Biochemist: The target is a DUF3263 domain-containing protein from Microbacterium, and the binder is a nanobody.

Target sequence: MPKPTPAQLIDFEKTHWVHDGAKEEAIRRVLGLTPARYYVLLARAVADLEGIRHDALWAARIRRRTERERAA

Starting nanobody: EVQLQESGGGLVQAGGSLRLSCAASGRTFGIRSMGWFRQAPGKEREFVAEINWSGGNTYYADSVKGRFTISRDNAKNTVYLQMNSLKPEDTAVYYCAAYVRGGTISLYWGQGTQVTVSS

The predicted pose of the binder on its target:
């Protein structure tokens, strides 16, 4: 399976915003990744120029969510 | 919510071994998997190994297969990374990660432990 691009990762997060079991299964089935690997790649994608150019609003939203979760 | 504490890093000669530990504390009942990532200077954090909390399935990066072994002790909420046949390329800060389902946080990180492999 092809490696997910920054755009694909951001678009997947947009449609699977809630962290649940269905998202975990979809990450494995659709993207071929474990959830932990997905989130590392997603963090990279939202900081990457390609990802930001793809969807700057959602890249920023995802980065802010990560910051809040880390501070909690 | 979940706190992760790594230990076991250090300086070792190429060909040597180290064992990393990561203990989880706090609200640990939601943990779905735990694992290890590493980051060398100037490089992106990369996946090393992961173990599912239920069922015990393990996953490894190709670069470490056959040399590293992840294991767990559920009673202590601890995972271990046994690193054998170490190479200078393994030099990095190693981070413990826990994937937690539910609530507002999905992935927790430890502070990191330095592993340096000299030739």

Numbering runs sequentially along each chain, without an antibody scheme. How does the starting design sit?

Structural biologist: It has no reliable placement on the target. All structures here are modeled, and their implications for binding are estimates that no experiment has tested. Each variant is made from and compared with the best design so far, the incumbent.

Biochemist: What does G102D in CDR3 do?

Structural biologist: It gives a predicted loss. A flexible glycine becomes a negatively charged aspartate, but neither design docks convincingly, so contacts cannot explain the result.

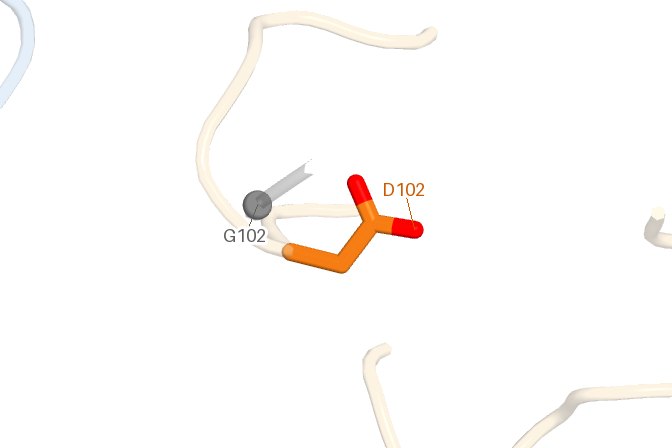
G102D, with the old binder laid onto the new pose and no target residue close enough to draw; close-ups show old side chains in gray, new ones in orange and target residues in blue. Here and below, any dashes link polar atoms that lie close in one sampled model; a bond that most other predictions lack is treated as absent in the text.

Biochemist: And E50R in CDR2 with G102E?

Structural biologist: That is also a predicted loss. The pair reverses one charge and adds another, the placement stays uncertain, and their effects cannot be separated.

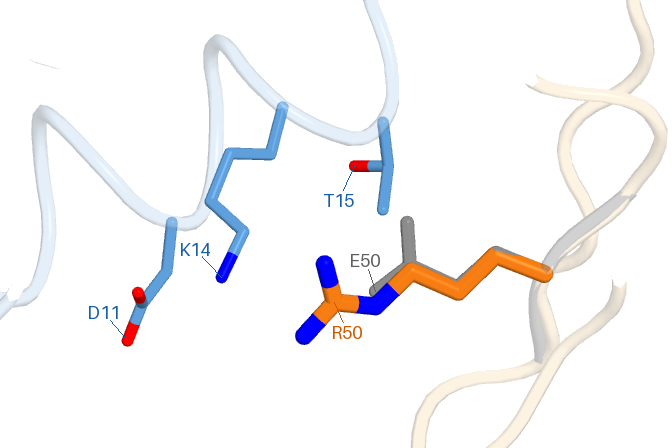
E50R with target Asp11, Lys14 and Thr15, the old binder laid onto the new pose.

Biochemist: How about G102H?

Structural biologist: Another predicted loss, again without a dependable pose. Larger side chains at 102 may suit this starting loop poorly, though no contact supports that inference.

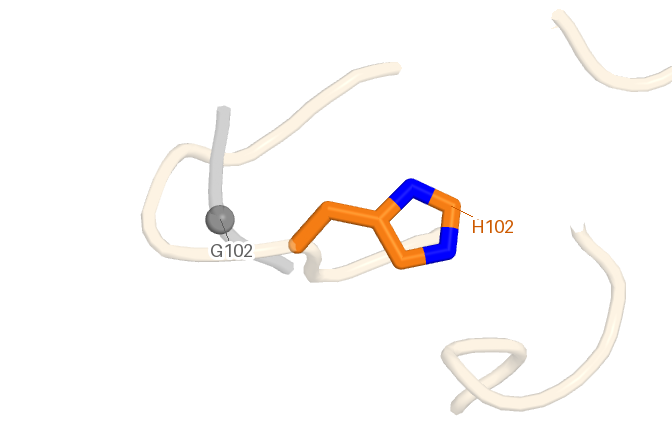
G102H, with the old binder laid onto the new pose and no target residue near enough to show.

Biochemist: What about F29S and R32K in CDR1, with R101K and L107F in CDR3?

Structural biologist: Together they bring a predicted loss. The lysines preserve positive charge, while one aromatic ring goes and another appears. There is still no settled interface to interpret, and the starting design remains the incumbent.

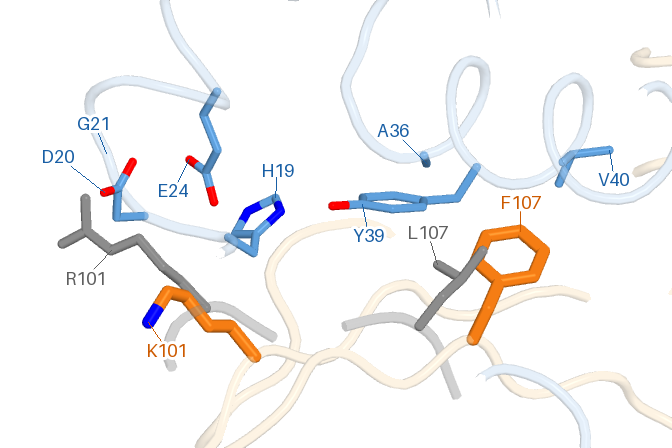
L107F and R101K with target His19, Glu24, Ala36 and Tyr39.

Biochemist: What happens with Y99V in CDR3?

Structural biologist: A large predicted gain makes this the new incumbent. The nanobody now has a defined position, with Val99 against target His19, Pro35, Ala36 and Tyr39. A compact, nonpolar side chain plausibly fits this patch of rings and a methyl group more easily than tyrosine does, at least with the loop as it stands.

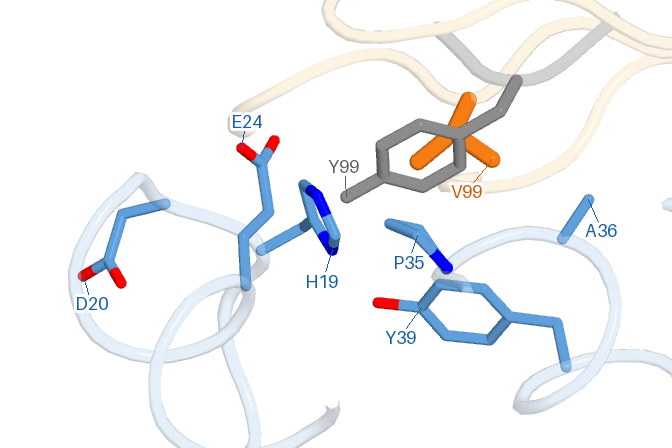
Y99V with target His19, Pro35, Ala36 and Tyr39.

Biochemist: And G55S in CDR2, with I105V and S106K in CDR3?

Structural biologist: They yield a predicted gain, and all are carried forward. Ile105 lies against target Arg68 and Glu69, whereas the shorter Val105 meets target His19 and Tyr39. Ser106 touches target Tyr39 and hydrogen-bonds through its own backbone to target Glu69; Lys106 lies along that glutamate and bonds to the target backbone there. Position 55 makes no steady contact either way.

Elsewhere, binder Arg101 gains a hydrogen bond to the backbone of target His19, while binder Val99 and Gly102 release that histidine and binder Leu107 leaves target Tyr39. The loop seems to reseat itself, but no single replacement can take the credit.

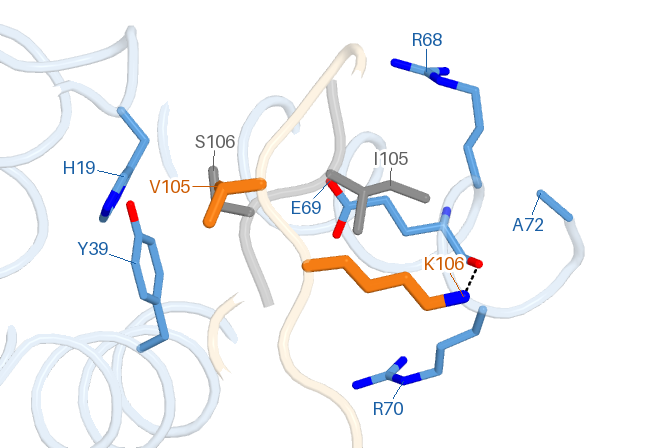
I105V and S106K with target His19, Tyr39, Arg68 and Glu69.

Biochemist: How does E50H with K106N fare?

Structural biologist: The predicted loss is large, and the pose becomes unreliable. In the incumbent, binder Glu50 hydrogen-bonds to target Thr34 and the backbone of target Ala36. This is the start of a helix, where exposed backbone NH groups generally welcome a carboxylate. Histidine probably substitutes poorly, although shortening binder Lys106 could also disturb its hold on target Glu69.

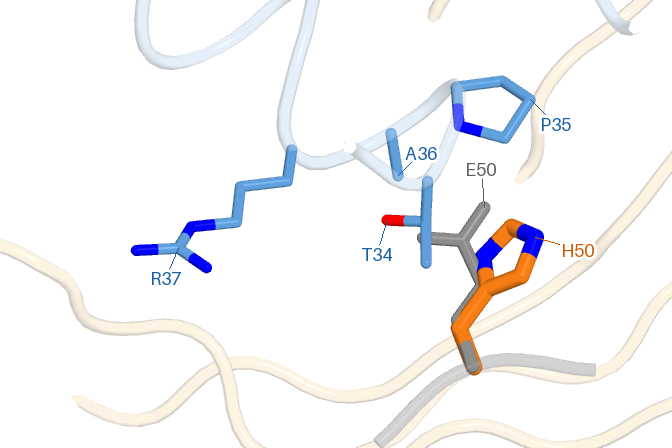
E50H with target Thr34, Pro35, Ala36 and Arg37.

Biochemist: What comes of V99Y, V105I and K106Y?

Structural biologist: A large predicted loss, with a shifted pose. Tyr99 hydrogen-bonds to target His19 and Glu24, and binder Arg101 gains a salt bridge to that glutamate. Tyr106 gives up the lysine's bond to target Glu69 and takes over target His19 and Tyr39, leaving Ile105 only grazing target Glu69 and Arg70. Binder Arg32 stops resting against target Glu24, while target Ala36 loses its contact with binder Phe37 and its backbone bond to binder Glu50. The new polar contacts apparently cannot pay for the disruption.

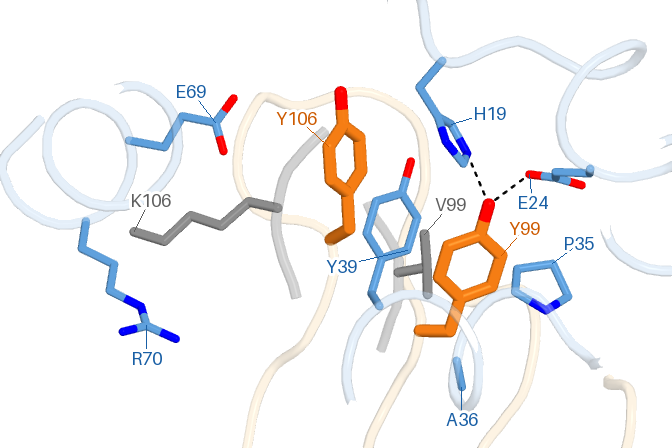
V99Y and K106Y with target His19, Glu24, Tyr39 and Glu69.

Biochemist: And R32K, E50K, Y59R and K106H, spread across the CDRs?

Structural biologist: This variant suffers a large predicted loss and docks differently. Binder Lys50 forms salt bridges with target Asp48 and the target's own Glu50. Arg59 also pairs with target Glu50, whereas Tyr59 rests on target Arg28 and Thr34. Lys32 and His106 find no steady partners, so their predecessors' links to target Glu24 and Glu69 disappear. The added positive charge in CDR2 may draw the nanobody toward another, acidic patch.

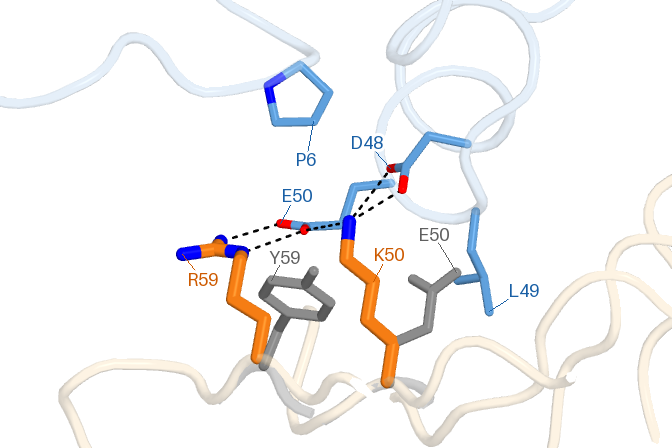
Binder E50K and Y59R with target Asp48, Leu49 and Glu50, the old binder laid onto the new pose.

Biochemist: What about S33R in CDR1, along with Y59W, V99I and V105T?

Structural biologist: They produce a large predicted loss and no trustworthy placement. Ser33 only brushes target Pro35 and Ala36, so arginine might crowd a patch that binder Val99 already occupies. Trp59 and Ile99 add bulk at existing contacts, and Thr105 puts a hydroxyl where valine meets the rings of target His19 and Tyr39. Any of these could contribute.

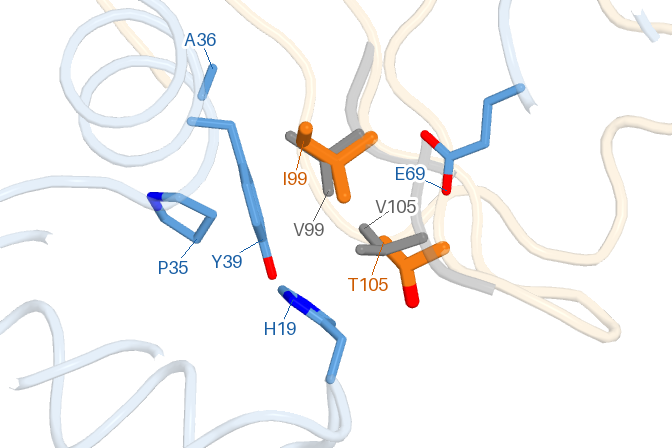
V99I and V105T laid onto the earlier pose, with target His19, Pro35, Ala36 and Tyr39.

Biochemist: What does V99Y do by itself?

Structural biologist: It causes a large predicted loss. Tyrosine keeps valine's contacts with target Pro35, Ala36 and Tyr39 and adds hydrogen bonds to target His19 and Glu24. Binder Arg101 also pairs with that glutamate, and binder Lys106 reaches the histidine. However, binder Arg32 no longer lies against target Glu24, and target Ala36 again loses binder Phe37 and the backbone bond to binder Glu50. In this loop, fitting the ring seems to cost contacts elsewhere.

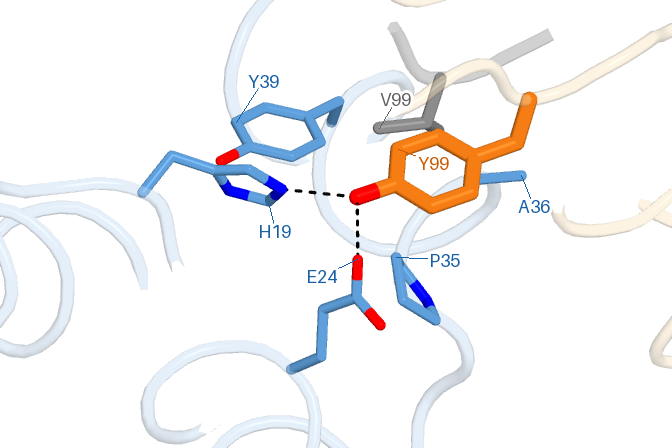
V99Y with target His19, Glu24, Pro35, Ala36 and Tyr39.

Biochemist: How do R32K, T104S and K106Y turn out?

Structural biologist: As a large predicted loss, with the docking unresolved. In the incumbent, Arg32 forms a salt bridge with target Glu24, while Thr104 and Lys106 in CDR3 hydrogen-bond to target Glu69. Lysine keeps the charge at 32 and serine the hydroxyl at 104, but their shapes differ, and tyrosine replaces a flexible cation with a ring. The responsibility cannot be divided among them.

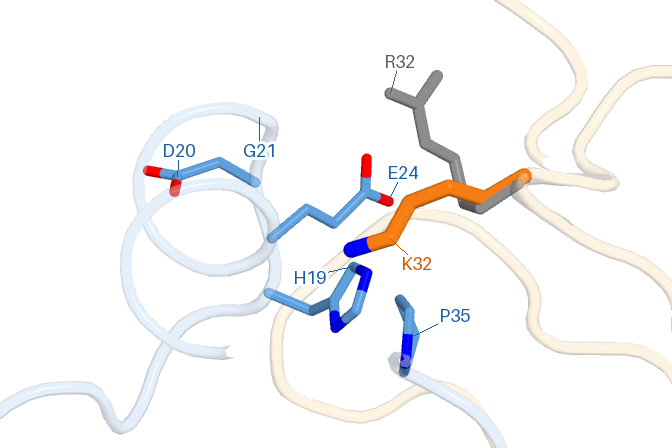
R32K laid onto the earlier pose, with target His19, Asp20, Glu24 and Pro35.

Biochemist: And V99Y with G102S?

Structural biologist: That pair gives a predicted gain and enters the incumbent. Tyr99 keeps valine's contacts with target Pro35 and Tyr39, leaves target Ala36 and hydrogen-bonds to target Glu24. Binder Arg101 trades its bond to the backbone of target His19 for a salt bridge with target Glu24. Binder Arg32 loses its close fit against that glutamate, but binder Phe37 and Glu50 keep their hold on target Ala36.

Since V99Y alone is a large predicted loss, G102S makes the difference here. Ser102 has no steady target contact, so I infer that this small side chain biases the loop toward a shape that accommodates tyrosine.

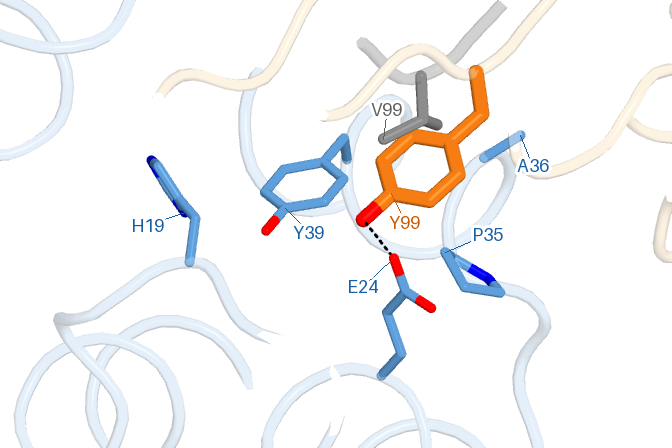
V99Y with target His19, Glu24, Pro35, Ala36 and Tyr39.

Biochemist: What about F29S and G30S in CDR1, with W53L and T58A in CDR2?

Structural biologist: The result is a predicted gain, and all are kept. None of these positions touches the target steadily, before or after, though binder Arg32 settles back against target Glu24. Removing bulky aromatics may let the loops adjust, but direct contacts do not explain the outcome or single out a replacement.

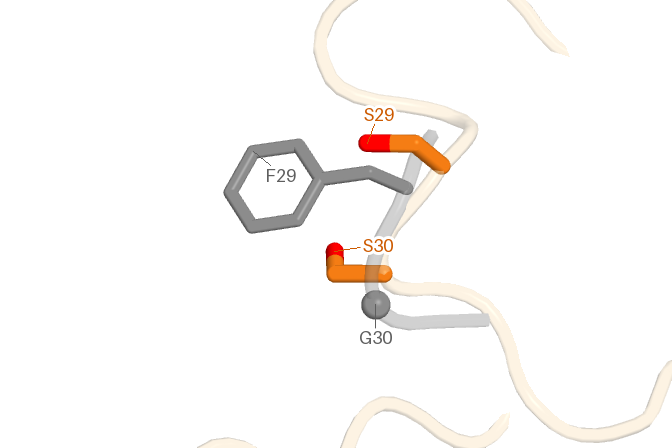
F29S and G30S, with no target residue close enough to draw.

Biochemist: What follows from Y99E and L107R in CDR3?

Structural biologist: A large predicted loss, and the nanobody no longer has a clear position. Glu99 would put a negative charge near target Glu24 and remove the ring that meets target Pro35 and Tyr39. Arg107 would bring a charge to where leucine covers target Ala36 and Tyr39. Both are plausible mismatches.

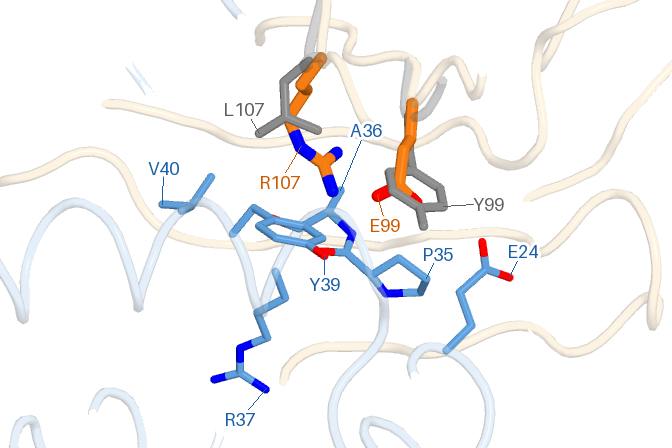
Y99E and L107R laid onto the earlier pose, with target Glu24, Pro35, Ala36 and Tyr39.

Biochemist: And R32F, R101L, V105I and K106R?

Structural biologist: Here too the predicted loss is large, with no credible pose. Binder Arg32 and Arg101 both form salt bridges with target Glu24, which phenylalanine and leucine cannot do. That is a likely cause, but the variant also enlarges Val105, beside target His19 and Tyr39, and alters Lys106, which now lies along target Glu69, Arg70 and Ala72.

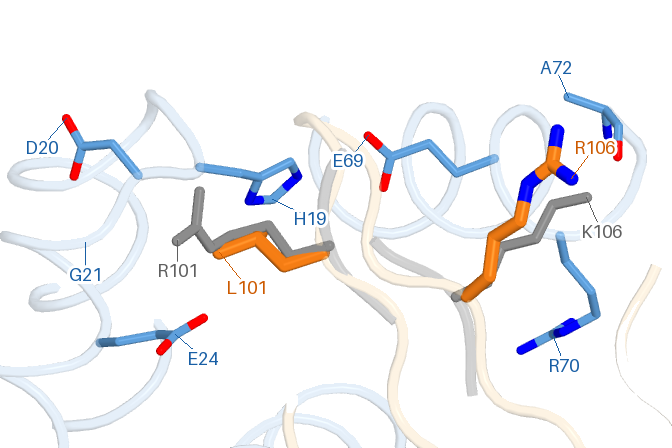
K106R and R101L laid onto the earlier pose, with target His19, Glu24, Glu69 and Ala72.

Biochemist: How does the combination of Y99F, R101L and L107V do?

Structural biologist: It shows a large predicted loss, so the incumbent stands. Phe99 lacks the hydroxyl that bonds to target Glu24 and touches only target Ala36. Leu101 keeps target His19 but loses target Asp20 and the salt bridge to Glu24. The shorter Val107 no longer holds target Ala36 and Tyr39. Binder Arg32 also loosens from target Glu24, and binder Phe37 from target Ala36 and Arg37, suggesting that the disturbance spreads beyond CDR3.

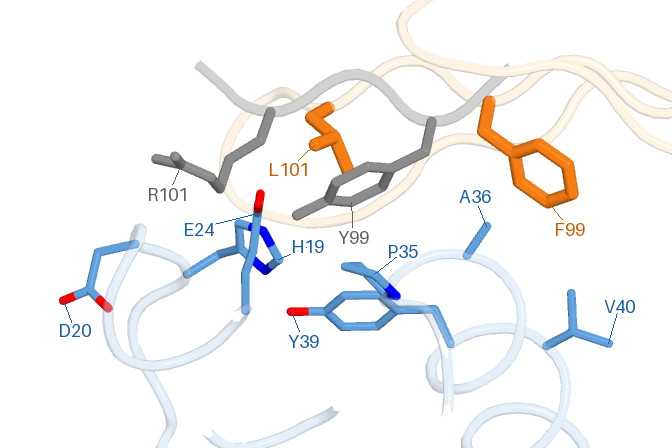
Y99F and R101L with target His19, Asp20, Glu24 and Ala36.

Biochemist: Which design is best overall?

Structural biologist: The incumbent carrying F29S, G30S, W53L, G55S, T58A, G102S, I105V and S106K, with position 99 back at its original tyrosine. It represents a large predicted gain over the start, and its interface is modeled with confidence.

Final nanobody: EVQLQESGGGLVQAGGSLRLSCAASGRTSSIRSMGWFRQAPGKEREFVAEINLSSGNAYYADSVKGRFTISRDNAKNTVYLQMNSLKPEDTAVYYCAAYVRSGTVKLYWGQGTQVTVSS

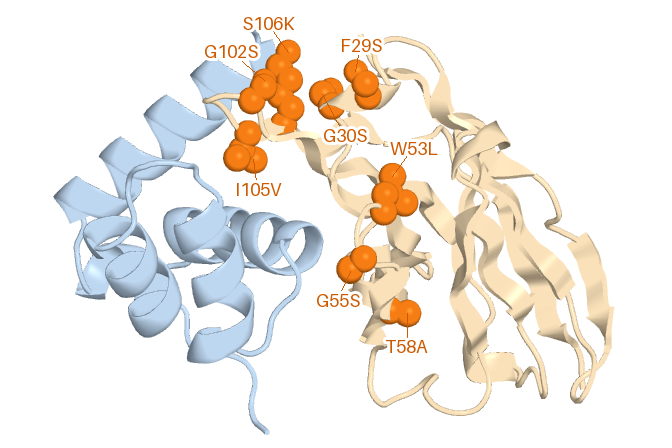
The whole final complex, with the target in pale blue, the binder in pale orange and side chains that differ from the start as orange spheres.

Biochemist: So what does this target want from a binder?

Structural biologist: The predictions favor a nonpolar center with matched polar groups around it. Binder Tyr99, Val105 and Leu107 gather around target Tyr39, while framework Phe37, Phe47 and Trp109 cover target Ala36, Arg37 and Val40 between them. Position 99 can be valine or tyrosine, but the ring is favored only alongside Ser102.

Around that center, they favor arginines at binder 32 and 101 facing target Glu24, a carboxylate at binder 50 for target Thr34 and the Ala36 backbone, and binder Tyr59 against target Arg28 and Thr34. Binder Thr104 and Lys106 meet the target's C-terminal stretch around Glu69, and framework Glu44 and the backbone of binder Arg45 engage target Arg44. Most of these preferences rest on combined replacements, and the framework roles on the modeled pose alone.

The predictions argue against replacing the acid at binder 50, stripping the arginines that face target Glu24, or putting charges at binder 99 and 107. They also disfavor extra hydrogen bonds that come at the cost of the fit around target Ala36.